# Fitting a minibinder to a Uma2 family endonuclease

The surface our binder covers belongs to a bacterial Uma2 family endonuclease. It is a largely nonpolar patch, assembled from helices, loops and strands, with charged side chains around it and backbone groups available for hydrogen bonds.

Here is the target: MLAPIQHLPPEWLHRISVVQYHRMIAAGVFDEDARVELLEGAIVEVSPHTVAHARIITKLTRLFVTHAPATLVVRPQLPLTLPPYGEPEPDLALVAADEEDRNTGHPEHALLVVEVASHSLAKDRGIKTAIYARHGIEEYWIVNVANQRLEVHRDPLPQEERYRTIIVVRGSESLEPLALPGASVVVEELLG

And here is the starting minibinder, 64 residues long: MSEKELAKFLKEKGFSDNQIRLFLMIYKFAEKVGMSEQLIEEVIKHPDIAKINPGAYLLYFILK

In silico complex, binder last:
Amino acid sequence: MLAPIQHLPPEWLHRISVVQYHRMIAAGVFDEDARVELLEGAIVEVSPHTVAHARIITKLTRLFVTHAPATLVVRPQLPLTLPPYGEPEPDLALVAADEEDRNTGHPEHALLVVEVASHSLAKDRGIKTAIYARHGIEEYWIVNVANQRLEVHRDPLPQEERYRTIIVVRGSESLEPLALPGASVVVEELLG
Amino acid sequence: MSEKELAKFLKEKGFSDNQIRLFLMIYKFAEKVGMSEQLIEEVIKHPDIAKINPGAYLLYFILK
């Protein structure tokens, strides 16, 4: 989380654009095994994976791949380019196959983004929610490990950088992605 | 400056562990292109900028 800046000229508060970020990657600034993402013009490390985080991603990946038609691609832990100042690396994304087939870079749209929040809840609820809503990501899931619930965001309001609809699901309750009818997630089975 | 000494210096300046790891990657690149002393000088002169977005220092001086 960035500290407040109280005495610096505005021109010193430089947000790194996606273009500049890609130039840094191409120049070899980051170690090859570094896991970084670009959030609102700031380069940050992707949170470390706990065992619980990895198991949840594995379960969701299997479920989504099993139900995905040929028109959808499941992208685990791959970049989503959200210009001009964002390139998050969500834990899972559902992307249209024709968006995946673009040859100009990473996908710039997703039907669903999933973040599994073990140590990253503030980031997932704050800056990432704003980024995804601003870019019209139709559905955004936060798998809240600490509180054992699924927080589902729908109906983005891009200019307000928030979602109009928030559904909290827990225990034996289930929910399926809007883009994958039939891919029902029972929360306690996902988190258990 | 050694990596250990740099990490200690940054910790004393209030960098979090994540900020230190990112800075060390940038510093390693800065050494490779001969800009490491300039990067350290900016941390000394402007620690609040260096903490907020270490990548901005690299961009401001190297990739502009």

Every structure and binding outcome we discuss is computed, with nothing measured.

At the outset, the binder's helix 2 lays L22, M25 and F29 against the region around target F30, while its R21 and K28 form salt bridges with target E45 and D31. Binder N53 hydrogen bonds to the target backbone, and binder L59 and L63 cover target H14, I16 and M24. We build each mutant from the current lead, the best design so far, and compare the two.

## 1. H46Y/Y60E

Binder H46, in a loop, rests on target W12, while Y60 in helix 5 has no lasting contact. The mutant comes out far ahead in the prediction and becomes the current lead.

Y46 only grazes target I5 and E60 finds no steady partner, though binder N53 gains a hydrogen bond to the backbone of target I43. The substituted residues' own contacts don't explain the gain, and we can't credit either alone.

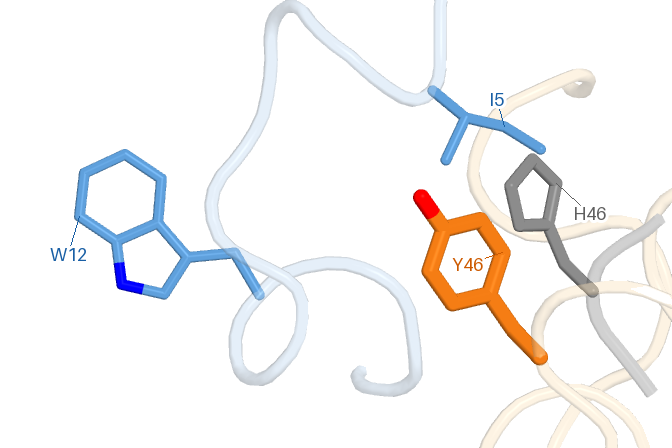
H46Y near target I5 and W12, with the old side chain gray, the new one orange and the target's residues blue. Dashes in these pictures mark polar contacts in a single prediction; a bond that most other predictions lack is treated as absent in the text.

## 2. G55F/F61K

In helix 5, G55 has no steady partner and F61 lies against target P4. This pair is predicted to weaken binding greatly, so we leave it.

F55 meets target I16, M24, V29, F30 and I43, while K61 lets go of P4. The binder shifts, and its N53 loses hydrogen bonds to target G41 and I43. A ring in place of glycine may wedge the binder out of position, despite all that new contact.

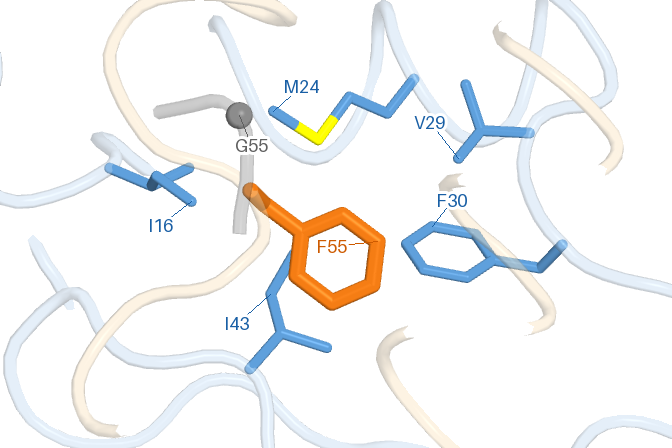
G55F with target I16, M24, V29, F30 and I43, the old binder overlaid on the new pose.

## 3. F29D/E60Q

F29 in helix 2 covers target A27 and V29; binder E60 has no regular contact. The mutant scores far below the current lead and is dropped.

The binder can no longer be placed reliably. A likely cause is aspartate's charge, which is costly to bury against nonpolar residues, although E60Q comes with it.

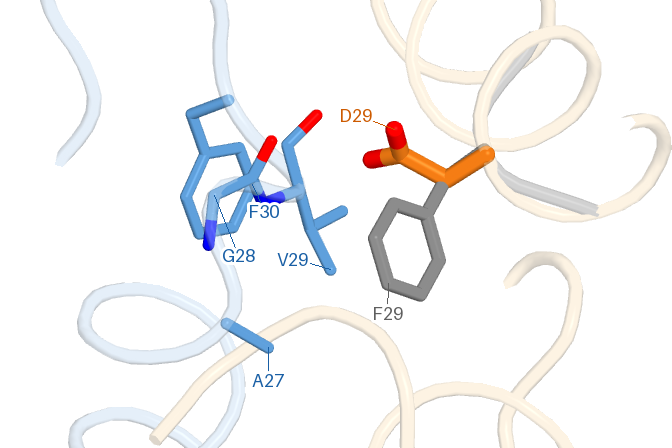
F29D overlaid on the earlier design's pose, beside target A27, G28, V29 and F30.

## 4. N18S/L59A/F61K

N18 in helix 2 touches target E45. In helix 5, L59 meets target I16, Q20 and M24, and F61 meets P4. The combination is predicted to improve binding, and we carry all three forward.

S18 hydrogen bonds to target E45. A59 keeps target I16 and Q20, adding a backbone hydrogen bond to Q20, and K61 has no steady contact. Binder N53 gains target A42 but loses its bond to I43. Smaller side chains may let the helices settle more comfortably. Notice that F61K appears in mutant 2 as well, which points to G55F as the trouble there.

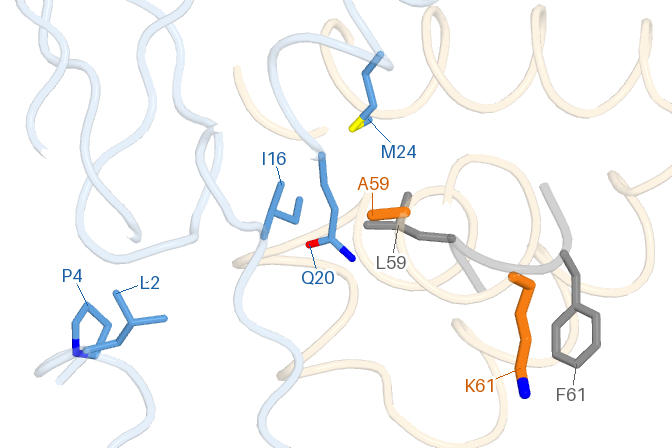
L59A and F61K with target L2, P4, I16, Q20 and M24.

## 5. Y46F/I52L

In the current lead, Y46 sits on target W12, and I52 in helix 4 brushes target A42 and I43. Predicted binding is about unchanged, so the lead stays.

F46 lies against target P9, and L52 skims A42. The tyrosine hydroxyl seems dispensable.

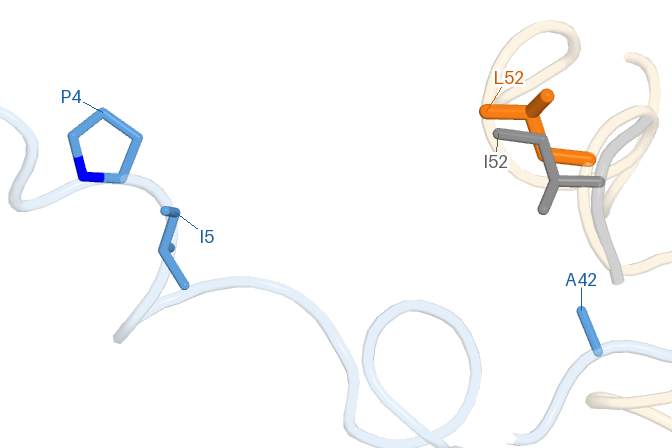
I52L with target P4, I5 and A42.

## 6. F23T/I52A

F23 in helix 2 has no lasting target contact, and I52 only just reaches target A42 and I43. This mutant scores about level with the current lead and isn't kept.

T23 stays off the target, and A52 grazes target A42. Binder L22 trades target F30 for V44 and E45. Apparently the interface needs little bulk at either substituted position.

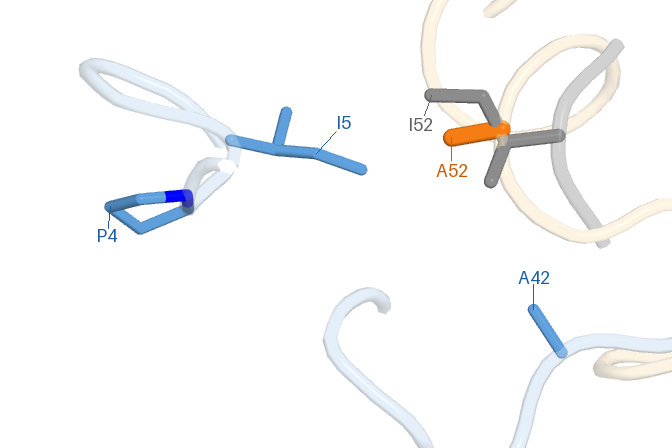
I52A with target P4, I5 and A42.

## 7. F29L/A59K/E60W

Binder F29 covers target A27 and V29, A59 nestles against target I16 and Q20, and E60 brushes target H14 and Q20. Together, the substitutions are predicted to impair binding severely, and we discard them.

No dependable arrangement emerges. Lysine may be too long and too charged for its place beside target I16, but the lost ring at 29 or the added tryptophan could also matter.

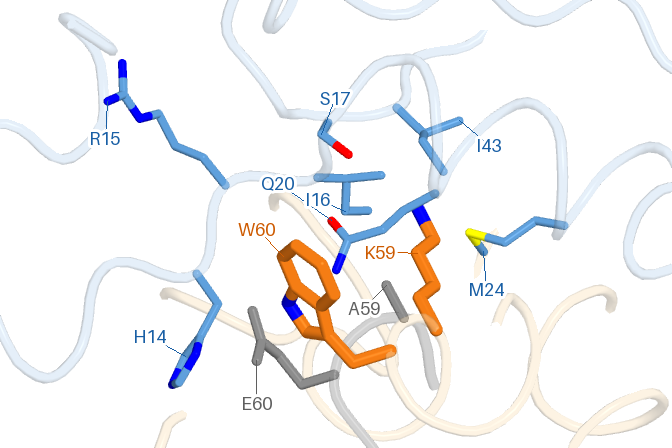
A59K and E60W overlaid on the earlier design's pose, near target H14, I16, Q20 and M24.

## 8. R21G/F29Y/E60L

R21 in helix 2 forms a salt bridge with target E45. Binder F29 lies on target A27 and V29, and E60 skims target H14 and Q20. The mutant comes out behind in the prediction, and the lead stands.

Y29 keeps the same partners, and L60 leans on target H14. G21 hardly reaches target E45, however, and binder S18 now touches it without a hydrogen bond. Losing these polar links is a plausible cause, and glycine may also loosen the helix.

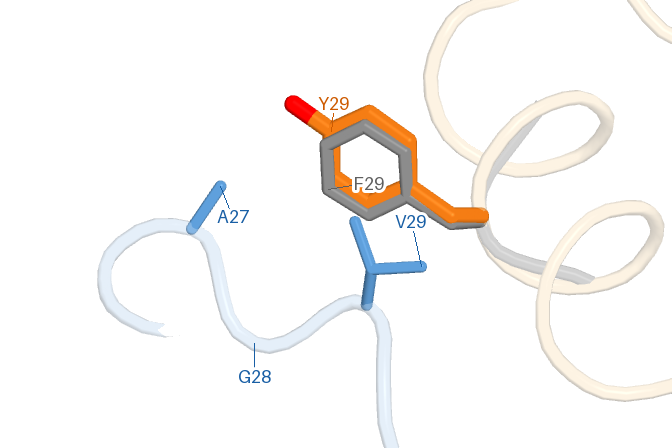
F29Y with target A27, G28 and V29.

## 9. F29M/Y46K

Here we replace two binder rings: F29, on target A27 and V29, and Y46, on target W12. The result scores far below the current lead, so neither substitution stays.

M29 still reaches both partners, while K46 keeps only a faint touch on target W12. Flexible chains may cover these nonpolar spots less well than flat rings, though we can't divide the blame.

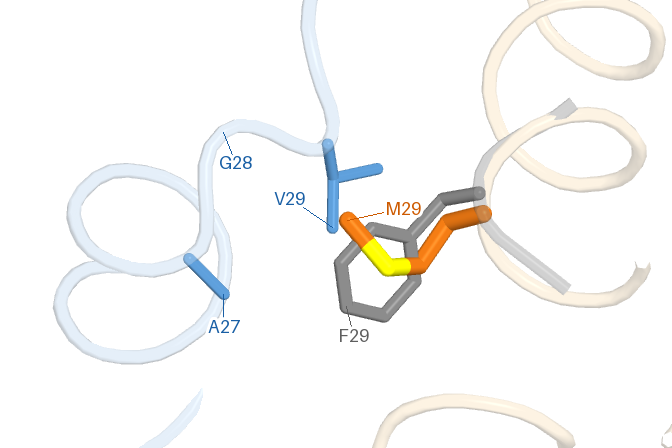
F29M with target A27, G28 and V29.

## 10. L22H/A59S

L22 in helix 2 presses on target F30 and I43, and A59 sits against target I16 and Q20. These substitutions are predicted to weaken binding sharply and are set aside.

The binder's position becomes uncertain. Both bring polar groups toward nonpolar surface, where they probably give up water without finding a replacement partner.

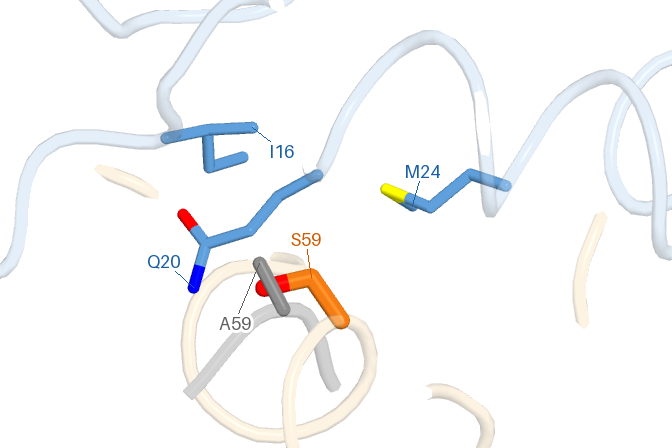
A59S with target I16, Q20 and M24.

## 11. S18T/F29L/A59K

Binder S18 hydrogen bonds to target E45, F29 meets target A27 and V29, and A59 meets target I16 and Q20. In the prediction this mutant falls far behind, and we keep the lead.

Again there is no trustworthy placement. F29L and A59K recur from mutant 7, which casts suspicion on that pair without separating them.

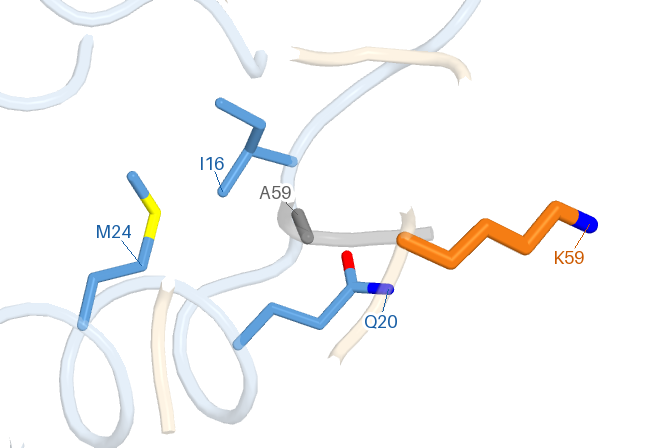
A59K overlaid on the earlier design's pose, with target I16, Q20 and M24.

## 12. S18Y/N53W

Binder S18 bonds to target E45. N53, in a loop, hydrogen bonds to the backbone of target H14 and G41 and touches I16 and A42. The pair is predicted to impair binding heavily and goes no further.

The complex has no convincing arrangement. Asparagine's compact amide both donates and accepts hydrogen bonds, and bulky tryptophan probably can't stand in for it. Tyrosine at 18 may add crowding.

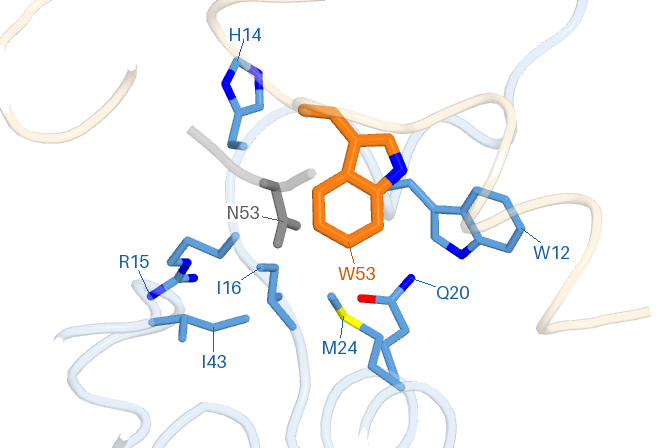
N53W among target W12, H14, R15, I16, Q20, M24 and I43.

## 13. N53D/L63Y

Binder N53 holds the backbone of target H14 and G41, and L63, in the terminal loop, rests on target M24. This mutant scores far below the current lead, which stays.

Y63 spreads over target R23, M24 and A27 and makes a backbone hydrogen bond to Q20. Binder L22 and F29 add target V44 and G28, respectively. But D53 retains only target A42. Aspartate has asparagine's shape without its hydrogen bond donor, and the lost bonds likely outweigh the added contact.

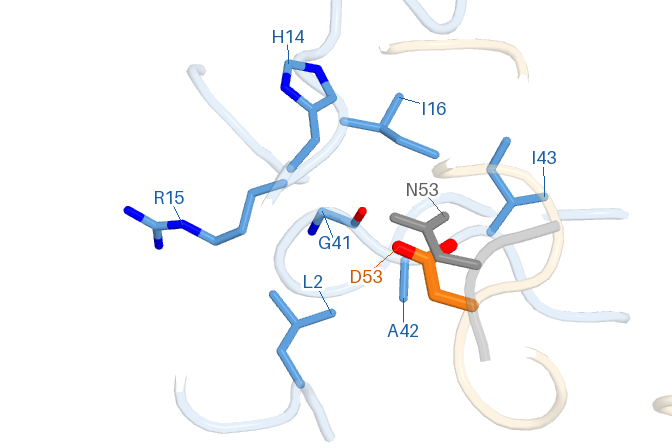
N53D with target H14, I16, G41, A42 and I43.

## 14. F29H/I49L/K64N

Binder F29 covers target A27 and V29, I49 in helix 4 touches target L8, and K64 makes a backbone hydrogen bond to target R23. The prediction is roughly a tie, so we keep the current lead.

H29 holds target V29, L49 meets target W12, and N64 loses steady contact. Binder S18 adds packing against target E45, and binder N53 regains its bond to target I43. Histidine may preserve enough of a flat ring at 29, though gains and losses could be cancelling.

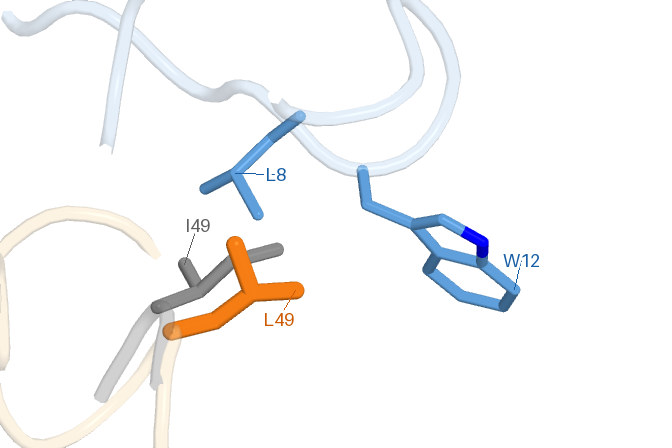
I49L with target L8 and W12.

## 15. N53D/A56V/E60D

Binder N53 bonds to target H14 and G41. In helix 5, A56 touches target H14, and E60 grazes H14 and Q20. The mutant comes out far behind in the prediction and is dropped.

V56 still meets target H14 and D60 skims it, while binder A59 loses target I16. D53 again keeps only target A42. Seeing the same loss with different companions strengthens the inference that the amide matters.

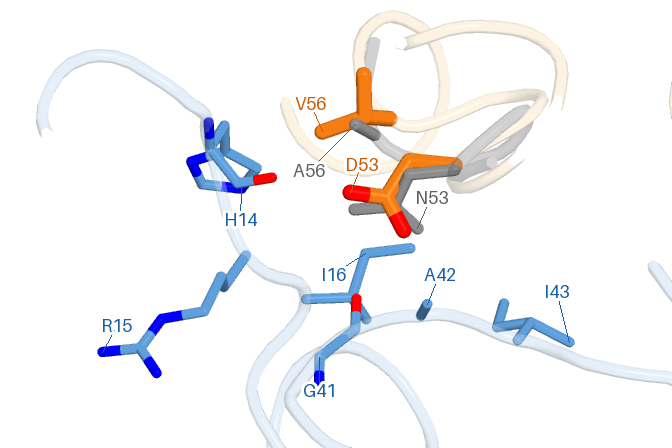
N53D and A56V with target H14, R15, I16, G41, A42 and I43.

## 16. L22D/I52D/N53S

Binder L22 lies on target F30 and I43, I52 brushes target A42 and I43, and N53 bonds to the target backbone. The trio is predicted to weaken binding drastically, leaving the lead in place.

We get no reliable picture of the complex. Charge against nonpolar surface could be responsible, as could a serine too short to reproduce asparagine's bonds.

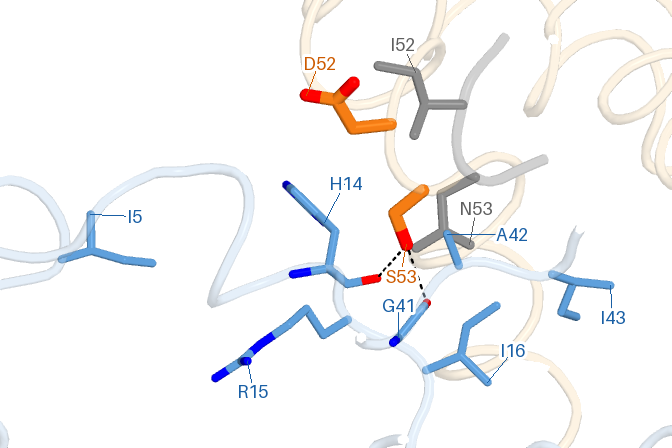
N53S and I52D near target H14, I16, G41, A42 and I43.

## 17. A50V/L63F

A50 in helix 4 has no steady target contact, and L63 rests on target M24. The pair is predicted to strengthen binding greatly, and the mutant becomes the current lead.

F63 spans target R23, M24, A27 and V29, with a backbone hydrogen bond to Q20. Binder N53 adds a bond to the backbone of target I43. The ring's broader coverage is the likely reason, resembling Y63 in mutant 13 but with N53 intact. V50 stays off the target, although it could help indirectly.

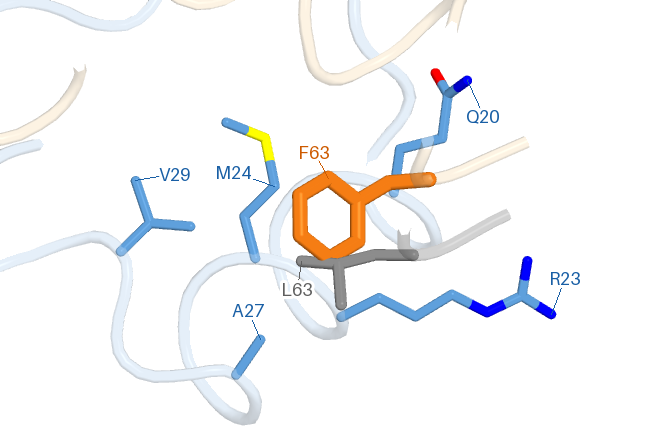
L63F with target Q20, R23, M24, A27 and V29.

## What this target wants from a binder

The best design carries N18S/H46Y/A50V/L59A/Y60E/F61K/L63F. It comes out far ahead of the start in the prediction, with a confidently modelled interface.

Its sequence is: MSEKELAKFLKEKGFSDSQIRLFLMIYKFAEKVGMSEQLIEEVIKYPDIVKINPGAYLAEKIFK

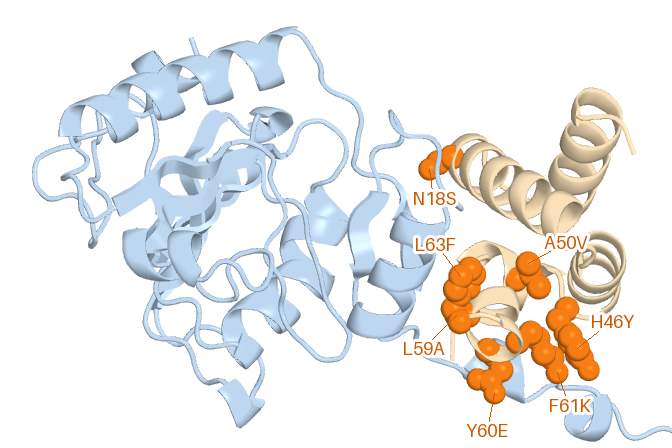
The whole final complex, with the target pale blue, the binder pale orange and side chains that differ from the start as orange spheres.

Because substitutions always come in groups, our lessons about single positions are inferences. The predictions most consistently favor asparagine at binder position 53, bonding to the backbone of target H14, G41 and I43. They also favor nonpolar cover: leucine at 22 on target F30 and I43, a ring at 29 on target A27 and V29, and phenylalanine at 63 across the helix bearing target M24. An aromatic residue suits position 46, near target P9 and W12, while positions 55 and 59 appear best kept small.

Among the polar contacts, the favored design presents S18 and R21 to target E45. Binder M25 and K28 engage target D31 in both the starting and final designs, but neither is tested. Binder positions 23 and 52 seem more forgiving.

The predictions disfavor polar or charged replacements at 22, charge at 29, bulk at 55, lysine at 59 and every replacement tried for N53. Above all, they favor added contact when the hydrogen bonds to the target's backbone survive alongside it.